Side-chain recognition between an antibody Fv and a TPM domain-containing protein

The starting design is an antibody Fv that sits across two helical stretches of a TPM domain-containing protein from Verrucomicrobiales. All structures and outcomes here are computed, and none rests on a measured affinity.

Target: MLTFPRTTALVGALPRLNTMVADTTGQLKNGVAGKICKIIQKIQRRFPQLVIQVVMHAFPADHPFTMHAFWLFNAGAFAGEAKRGKDNHALLILIDPYRQESAIVPGYGLEPLLKQEALDHLLEMSGPAFQDAKWQLGLEVLLEGLEQLLESVSTVDEGIEFAENEF

Starting design: VH: QVQLKESGPGLVAPSQSLSITCTVSGFSLTSAIVNWIRQPPGKGLEWLGMIYSRGRTEYNSALKSRLSITKDNSKSQVFLKMNSLQTDDTARYYCARSLGTTVREEAFGYWGQGTLVTVSA VL: DIQMTQTTSSLSASLGDRVTISCRASHDIMDDLNWYQQKPDGTLKLLIYYANKLQSGVPSRFSGSGSGTDYSLTISNLEQEDVATYFCQQDLKVPFTFGGGTKLEIK

Predicted complex (target, then binder):
């Protein structure tokens, strides 16, 4: 008879998601985290219901990367700026520089707007830069593409698709 | 060819409302960000606010209580309304389109010629 | 609000000179710095965006440099048509804010 242990015991301890850009690997150097934070803040000014977080972290090779990404998204505490749209409008961008894997995990409020094929395309566009460890370039390409995707899938009229807090 | 042109009242009395129309051509307002900027005579430039492609607005917080930016996409027109005018609202008013719609394209790439509005008794 | 300062309000130079106009931000603006030219008739034109990117149709004698809080516009080989007032502007945070301007004259 198989029992399923608690998620923490299965996948190990997770990094804290208490910042907009969290890098436990040290790969983001020379103010890169600050530059990426700037881009995210400007996107969130335009789409104020979004909570976008970037996590760079080394995961054990014991499970598929998508399992780690899903677990992190559901178990993580996101930055406090998302009080009204936290789990529904959260978007996690996850990079493991050592496994050379990346994922984008949309919250339930974003899933109807952000189809998996479109998210996979964003990862494809950023992949060459990530493979060369050009993290700033790769994240800039990914976030610019994400901004264009959000622009294209938002409703024509403001305030309809992103909850009651759209002004 | 991208063009913007402001049309305003010229002279307005204090305490009244200002209405300025920015008429655009050569692009669609459904894929553009339009900004309003003013310049008092002999002084610098002041950003007033902007309207995003979907109609969401941002305002200069110093003026937010008096400003309204709206648009009519089908008429290719953006509107600036400012209430409770005072003499220090005398300025040349410009509309300007951002270079593009992404965060790296927010610079004011295309400007109208501006329209002078004088607030005087 | 982010304050933008152009300490030089007026500048005189000769034709053919290299001229540098300075701009300082109250906070690190992370290259979100634009330069505009205002001709004497009030016409405004974007010259440089994102600190150092040249706008289409702008002569290559214009260039931008700087980072953090300190930015510069350089005009090489000054020409008569460059008589104008030059404004820096940040687009990192709303409200977007301008420097006070630097008026350039040819002597």
């Amino acid at each position: 008879m198989l029992t399923f242990p608690r998620t923490t015991a299965l996948v190990g301890a997770l990094p804290r998601l208490n910042t907009m850009v969290a890098d436990t690997t040290g790969q983001l150097k020379n103010g890169v985290a600050g530059k990426i934070c700037k881009i995210i803040q400007k996107i969130q000014r335009r789409f104020p219901q979004l909570v976008i977080q970037v996590v760079m972290h080394a995961f054990p090779a014991d499970h598929p990367f998508t399992m780690h990404a899903f677990w992190l998204f559901n178990a993580g505490a996101f930055a406090g700026e998302a009080k009204r749209g936290k789990d529904n409008h959260a978007l996690l961008i996850l990079i493991d520089p050592y496994r050379q894997e990346s994922a984008i995990v949309p919250g339930y409020g974003l899933e109807p707007l952000l189809k998996q094929e479109a998210l996979d395309h964003l990862l494809e566009m950023s992949g060459p830069a990530f493979q060369d460890a050009k993290w700033q370039l790769g994240l800039e390409v990914l976030l610019e593409g994400l901004e264009q995707l959000l622009e294209s899938v938002s409703t024509v009229d403001e305030g309809i698709e992103f909850a009651e807090n759209e002004f | 060819q991208v063009q913007l042109k402001e049309s305003g009242p010229g002279l307005v009395a204090p305490s009244q409302s200002l209405s300025i129309t920015c008429t655009v051509s050569g692009f669609s307002l459904t894929s553009a960000i339009v900004n309003w900027i003013r310049q008092p005579p002999g002084k610098g430039l002041e950003w007033l606010g902007m309207i995003y492609s979907r109609g969401r607005t941002e305002y200069n917080s110093a003026l937010k209580s008096r400003l309204s930016i709206t648009k009519d996409n089908s008429k290719s027109q953006v509107f600036l309304k400012m209430n409770s005018l005072q003499t220090d609202d005398t300025a040349r008013y410009y509309c300007a389109r951002s270079l593009g719609t992404t965060v790296r394209e927010e610079a004011f790439g295309y400007w109208g010629q501006g329209t002078l509005v004088t607030v005087s008794a | 609000d982010i304050q933008m300062t152009q300490t030089t309000s007026s500048l005189s130079a000769s034709l053919g000179d290299r001229v540098t106009i300075s701009c300082r931000a109250s906070h690190d603006i992370m290259d979100d710095l634009n330069w505009y030219q205002q001709k004497p008739d009030g016409t405004l034109k974007l010259l440089i965006y994102y600190a150092n990117k040249l706008q289409s149709g702008v002569p290559s004698r214009f260039s931008g440099s700087g980072s953090g809080t300190d930015y510069s516009l350089t005009i090489s080989n000054l020409e008569q048509e460059d008589v104008a007032t030059y404004f820096c502007q940040q687009d990192l945070k709303v409200p977007f804010t301008f420097g006070g301007g630097t008026k350039l004259e040819i002597k």

Numbering is sequential along each chain, and binder residues are marked VH or VL. One target helix presents the basic residues K35, K38, K42, R45 and R46, while the other presents the acidic E140, E144, E147 and E151. The third VH loop spans both, placing VH V103 against target K42 and I43. The second VH loop reaches target R45, R46, P48 and E151. VL covers the basic side, where VL D32 forms salt bridges with K38 and K42. This design is the first lead.

1. The first candidate swaps R to E at VH position 56 and M to E at VL position 30. The modelled interaction gets much weaker, and no reliable pose emerges. In the lead, VH R56 hydrogen-bonds to the backbone of target R45 and rests on P48 and E158, while VL M30 lies against K35 and K38. Glutamate cannot donate that bond and may be repelled by E158, though either swap could be responsible.

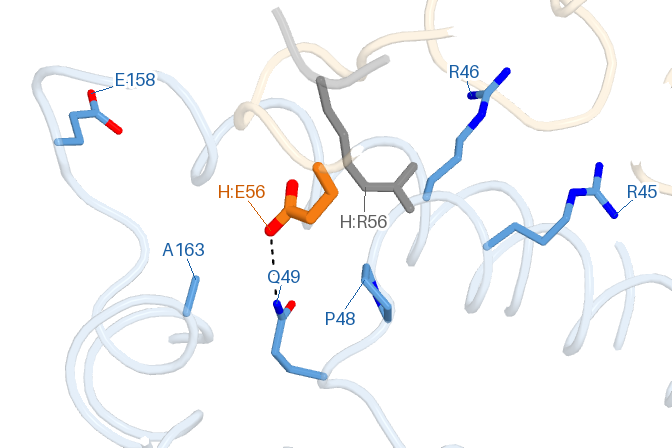
The VH R to E swap at position 56 near target R45, P48 and E158, with the old side chain gray, the new one orange and target residues blue. These views use one predicted model apiece and draw its polar contacts as dashes; the text goes by what most predictions agree on, which may be fewer bonds.

2. Swapping T to I at VH position 57 and T to L at VH position 102 is predicted to be tolerated. Position 57 has no lasting contact with either side chain. VH L102 extends the threonine's contact with target E147 to E144 and Q148, but the broader contact brings no net gain, and the lead stands.

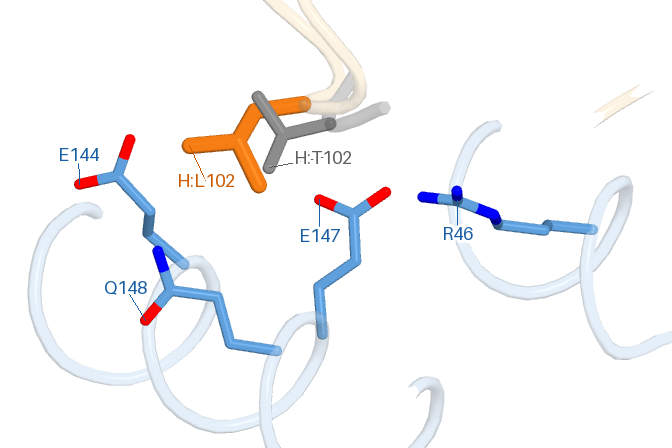
The VH T to L swap at position 102 beside target E144, E147 and Q148.

3. Y to D at VH position 52, together with V to K at VH position 103, is predicted to be severely damaging. The candidate has no dependable pose. VH Y52 normally leans on target R46, and VH V103 on K42 and I43. Aspartate gives up the aromatic surface and lysine puts a positive charge near K42, so both are plausible causes.

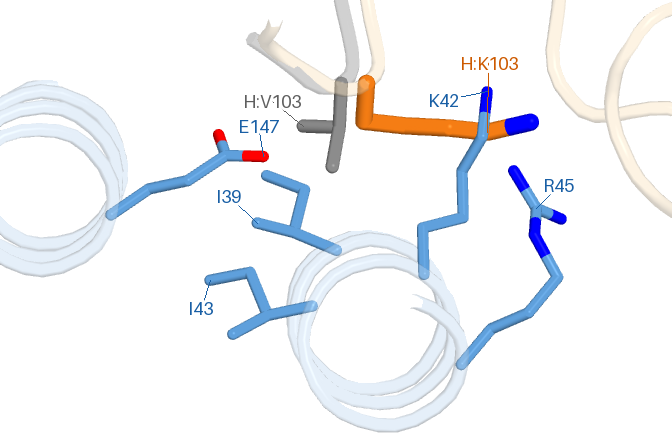
The VH V to K swap at position 103, laid onto the earlier design's pose, with target I39, K42, I43 and E147.

4. With R to H at VH position 56 and F to Y at VL position 96, the modelled interaction weakens sharply and its geometry becomes uncertain. Both original residues touch target R45, VH R56 at its backbone and VL F96 by packing. Histidine may be too short to keep the arginine's hydrogen bond, but the added tyrosine hydroxyl cannot be ruled out.

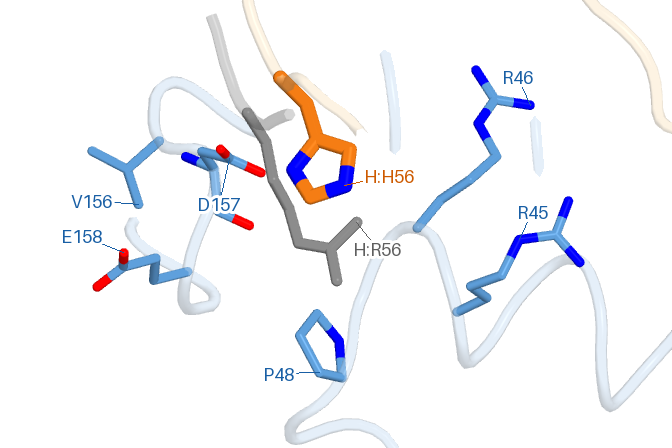
The VH R to H swap at position 56 near target R45, P48 and E158.

5. This candidate carries V to S at VH position 103 and M to I at VL position 30. The modelled interaction is essentially unchanged, so neither swap is kept. VH S103 retains the backbone hydrogen bonds to target K42 and E147, and touches I39 in place of I43. VL I30 reproduces the methionine's contacts with K35 and K38. Bonds made by the main chain can survive a change of side chain, which probably explains the tolerance.

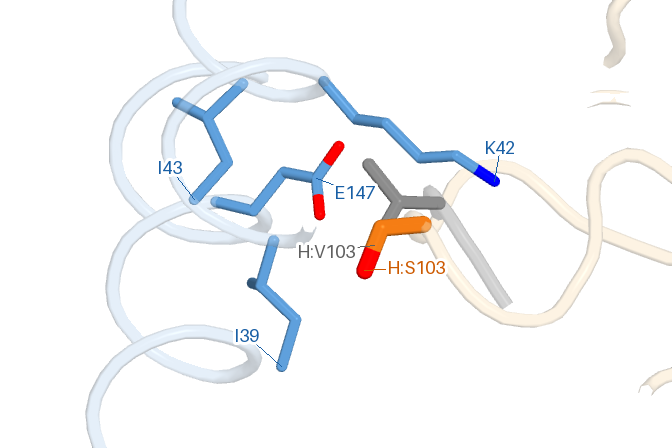
The VH V to S swap at position 103 among target I39, K42, I43 and E147.

6. The same sites now take V to D at VH position 103 and M to F at VL position 30, a pairing predicted to be highly damaging. No trustworthy pose remains. Aspartate would put a charge near target I43 and the acidic E147, and phenylalanine a rigid ring against K35 and K38. Their effects cannot be separated.

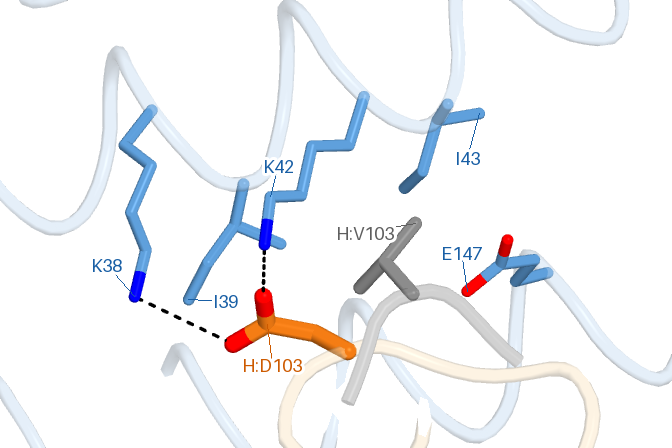
The VH V to D swap at position 103 with target K42, I43 and E147.

7. A lone swap of M to H at VL position 30 makes the modelled interaction weaker. Histidine still touches target K38 but loses K35 and the backbone hydrogen bond to K38. Nearby, VL D32 loses its packing and salt bridge with K38. The ring seems to disturb the way VL holds this lysine.

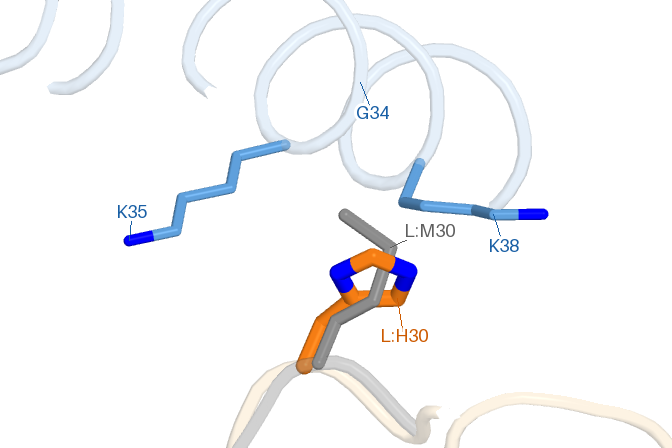
The VL M to H swap at position 30 beside target G34, K35 and K38.

8. R to S at VH position 54 is predicted to be tolerated, and the lead stays the same. The arginine hydrogen-bonds to the backbone of target E151 and lies on E151 and S154, whereas serine makes no persistent contact. These contacts appear to contribute little overall.

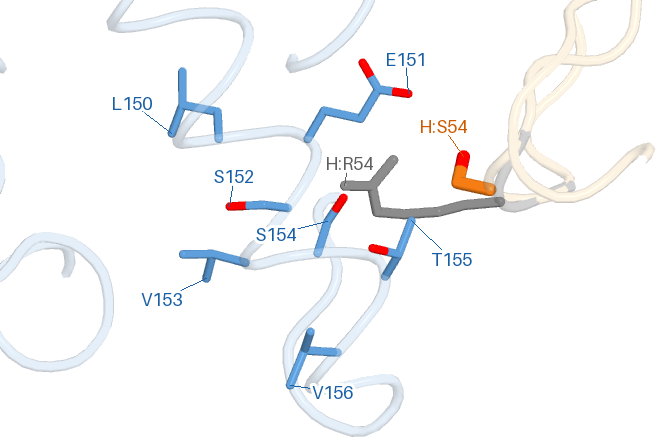
The VH R to S swap at position 54 near target E151 and S154.

9. The modelled interaction gets weaker with G to A at VH position 55 and R to Y at VH position 56. Neither residue at 55 steadily touches the target. VH Y56 keeps the contact with target P48 but loses E158 and the hydrogen bond to the R45 backbone, and VH R54 loses its bond to E151. The missing arginine is a likely cause, although replacing glycine could also strain the loop.

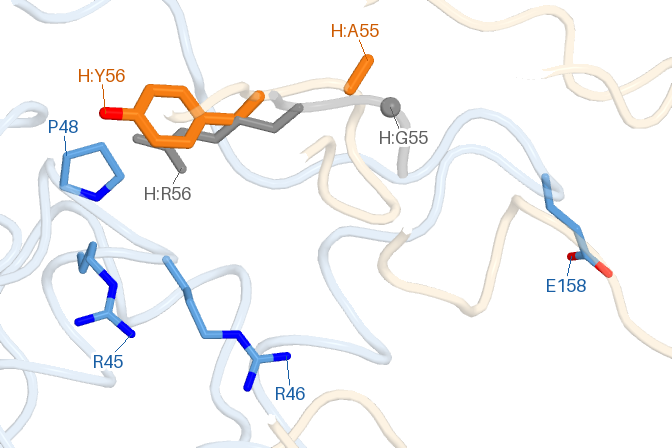
The VH swaps R to Y at position 56 and G to A at position 55, with target R45, P48 and E158.

10. Y to F at VL position 50 leaves the modelled interaction about where it was, and is not adopted. Both rings only graze target K38, so the hydroxyl apparently has little to do here.

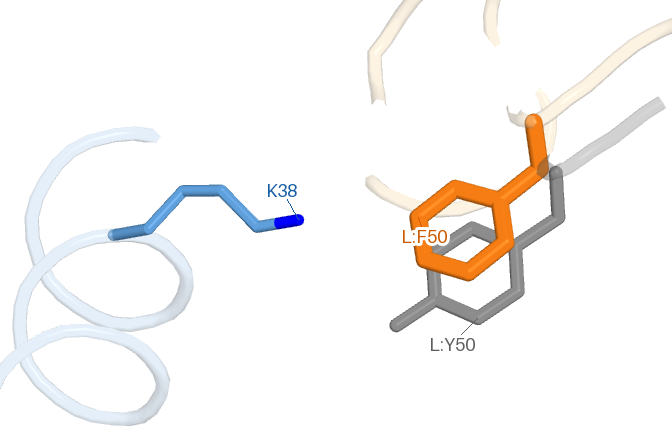
The VL Y to F swap at position 50 near target K38.

11. Combining T to S at VH position 102 with M to Q at VL position 30 is predicted to be tolerated, leaving the lead in place. VH S102 only brushes target R46 and E147. VL Q30 loses K35 yet keeps its packing and backbone hydrogen bond with K38. Set beside the histidine candidate, this suggests that K38 matters more than K35.

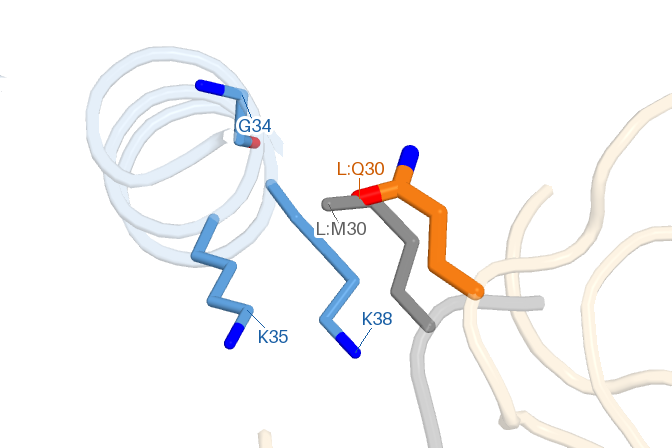
The VL M to Q swap at position 30 beside target K35 and K38.

12. With R to L at VH position 104, the modelled interaction gets stronger, and this candidate becomes the current lead. The arginine's salt bridges with target E140 and E144 give way to leucine packing on I39 and E144. VH T102 gains a hydrogen bond to E144 and contact with Q148. Exposed salt bridges often yield little because water competes for both charges, and the smaller nonpolar residue may let the loop settle better.

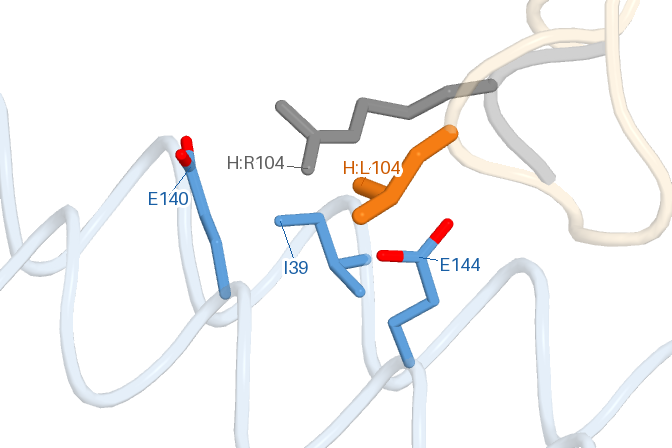
The VH R to L swap at position 104 with target I39, E140 and E144.

13. L to P at VL position 92 is predicted to be damaging relative to the current lead. Proline touches target K38 just as leucine does. Farther away, VH E58 gains a salt bridge with R45 and VH R54 loses a backbone hydrogen bond to E151. The local contacts do not explain the result, though proline may constrain the loop unfavorably.

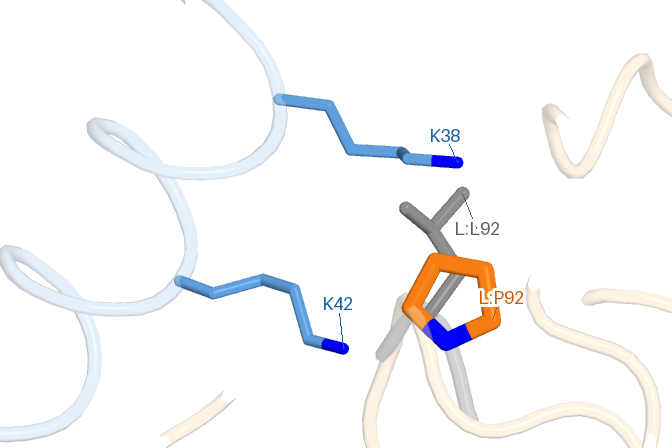
The VL L to P swap at position 92 near target K38 and K42.

14. The pair V to T at VH position 103 and L to F at VL position 92 is predicted to be advantageous, and both swaps join the current lead. Threonine has nearly the shape of valine, but its hydroxyl adds a hydrogen bond to target E147. It also touches R46, while the backbone bond to K42 goes. VL F92 stays on K38. Elsewhere, VH Y52 and VH S53 gain hydrogen bonds to R45 and R46 respectively, and VH E105 no longer sits close to the like charge of E144. VH L104 leaves I39, and VH E106 loses its salt bridge with K42. Neither swap can be credited alone.

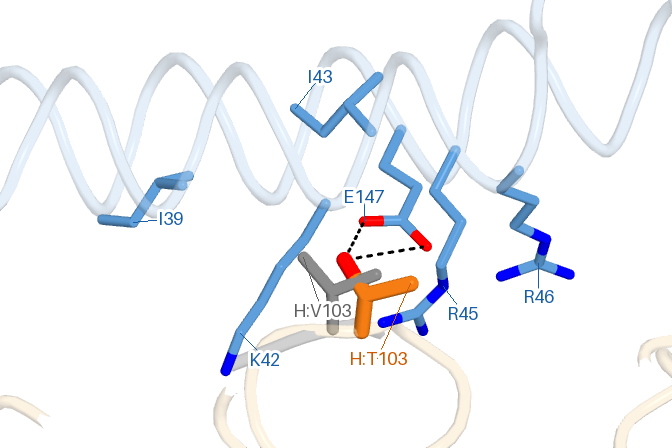
The VH V to T swap at position 103 among target K42, R46 and E147.

15. Swapping only R to L at VH position 56 weakens the modelled interaction. Leucine scarcely reaches target R46, and both the hydrogen bond to the R45 backbone and the P48 contact disappear. VH S53 also loses its bond to R46. This candidate isolates position 56 and suggests that arginine's reach and hydrogen-bond donors matter there.

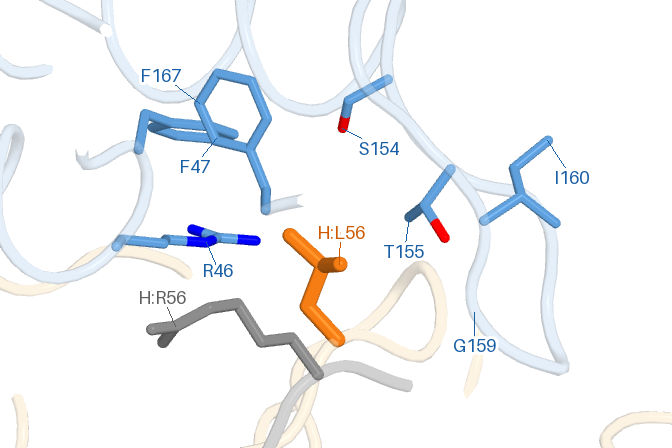
The VH R to L swap at position 56 near target R46.

16. E to W at VH position 58 with L to H at VH position 104 is predicted to be strongly damaging. VH W58 keeps contact with target R45 and bonds to its backbone, while VH R56 loses its own bond there. VH H104 leaves E144 and only skims K38, and VH T102 and VH T103 lose Q148 and R46 respectively. Regained salt bridges to K42 do not compensate. Displacement of VH R56 or of the third VH loop could be responsible.

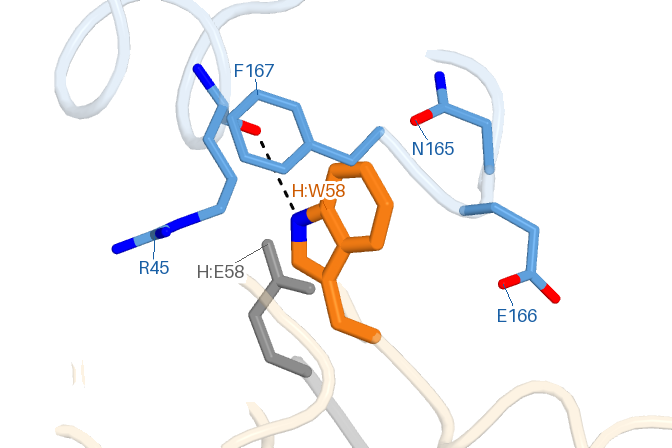
The VH E to W swap at position 58 beside target R45.

17. After T to W at VH position 103, the modelled interaction is weaker. Tryptophan spreads over target I39, K42, E140 and E144 and keeps the backbone bond to E147, but loses the side-chain bond and the R46 contact. VH L104 comes off E144, and VH E105 again approaches that acid. The large ring appears to crowd its neighbors out of position.

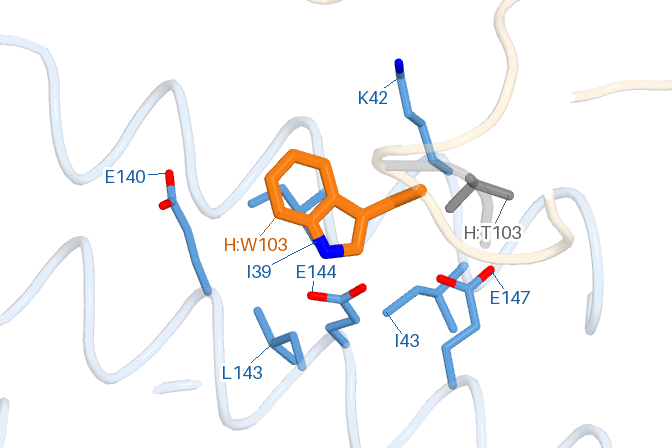
The VH T to W swap at position 103 among target I39, K42, E140, E144 and E147.

The best design overall is candidate 14, which carries R to L at VH position 104, V to T at VH position 103 and L to F at VL position 92. Its modelled interaction is much stronger than that of the starting design, and its pose is predicted with confidence.

Final design: VH: QVQLKESGPGLVAPSQSLSITCTVSGFSLTSAIVNWIRQPPGKGLEWLGMIYSRGRTEYNSALKSRLSITKDNSKSQVFLKMNSLQTDDTARYYCARSLGTTTLEEAFGYWGQGTLVTVSA VL: DIQMTQTTSSLSASLGDRVTISCRASHDIMDDLNWYQQKPDGTLKLLIYYANKLQSGVPSRFSGSGSGTDYSLTISNLEQEDVATYFCQQDFKVPFTFGGGTKLEIK

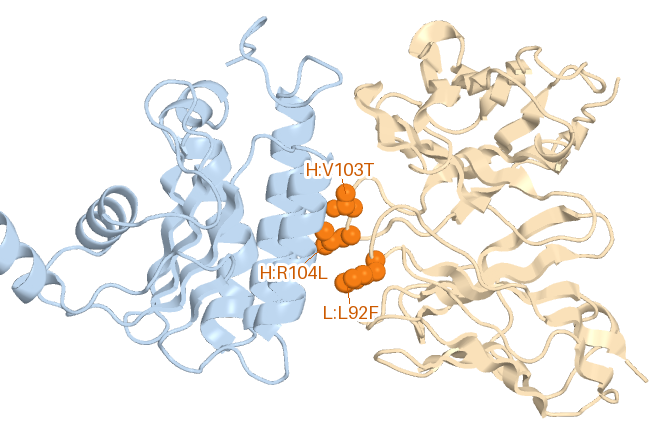
The final complex, with the target pale blue, the binder pale orange and side chains that differ from the start as orange spheres.

For this target, the predictions favor a small, uncharged residue at VH 103, between target K42 and E147, and leucine over arginine at VH 104, against E144. Threonine at VH 103 can bond to E147, although its predicted benefit is seen only together with VL F92. They favor arginine at VH 56, reaching the R45 backbone and P48. Around K38, they favor a nonaromatic, uncharged residue at VL 30 and phenylalanine or leucine at VL 92. The acidic VL D32 and VH E106 meet the basic helix in the final model, but their contributions are untested. VH 54, VH 57, VH 102 and VL 50 tolerate the swaps tried.

The predictions argue against leucine at VH 56, tryptophan at VH 103, histidine at VL 30 and proline at VL 92. Charge at VH 103 and the other replacements at VH 56 also look unfavorable, though they appear only in paired swaps. Extra salt bridges or broader contact do not by themselves strengthen the modelled interaction.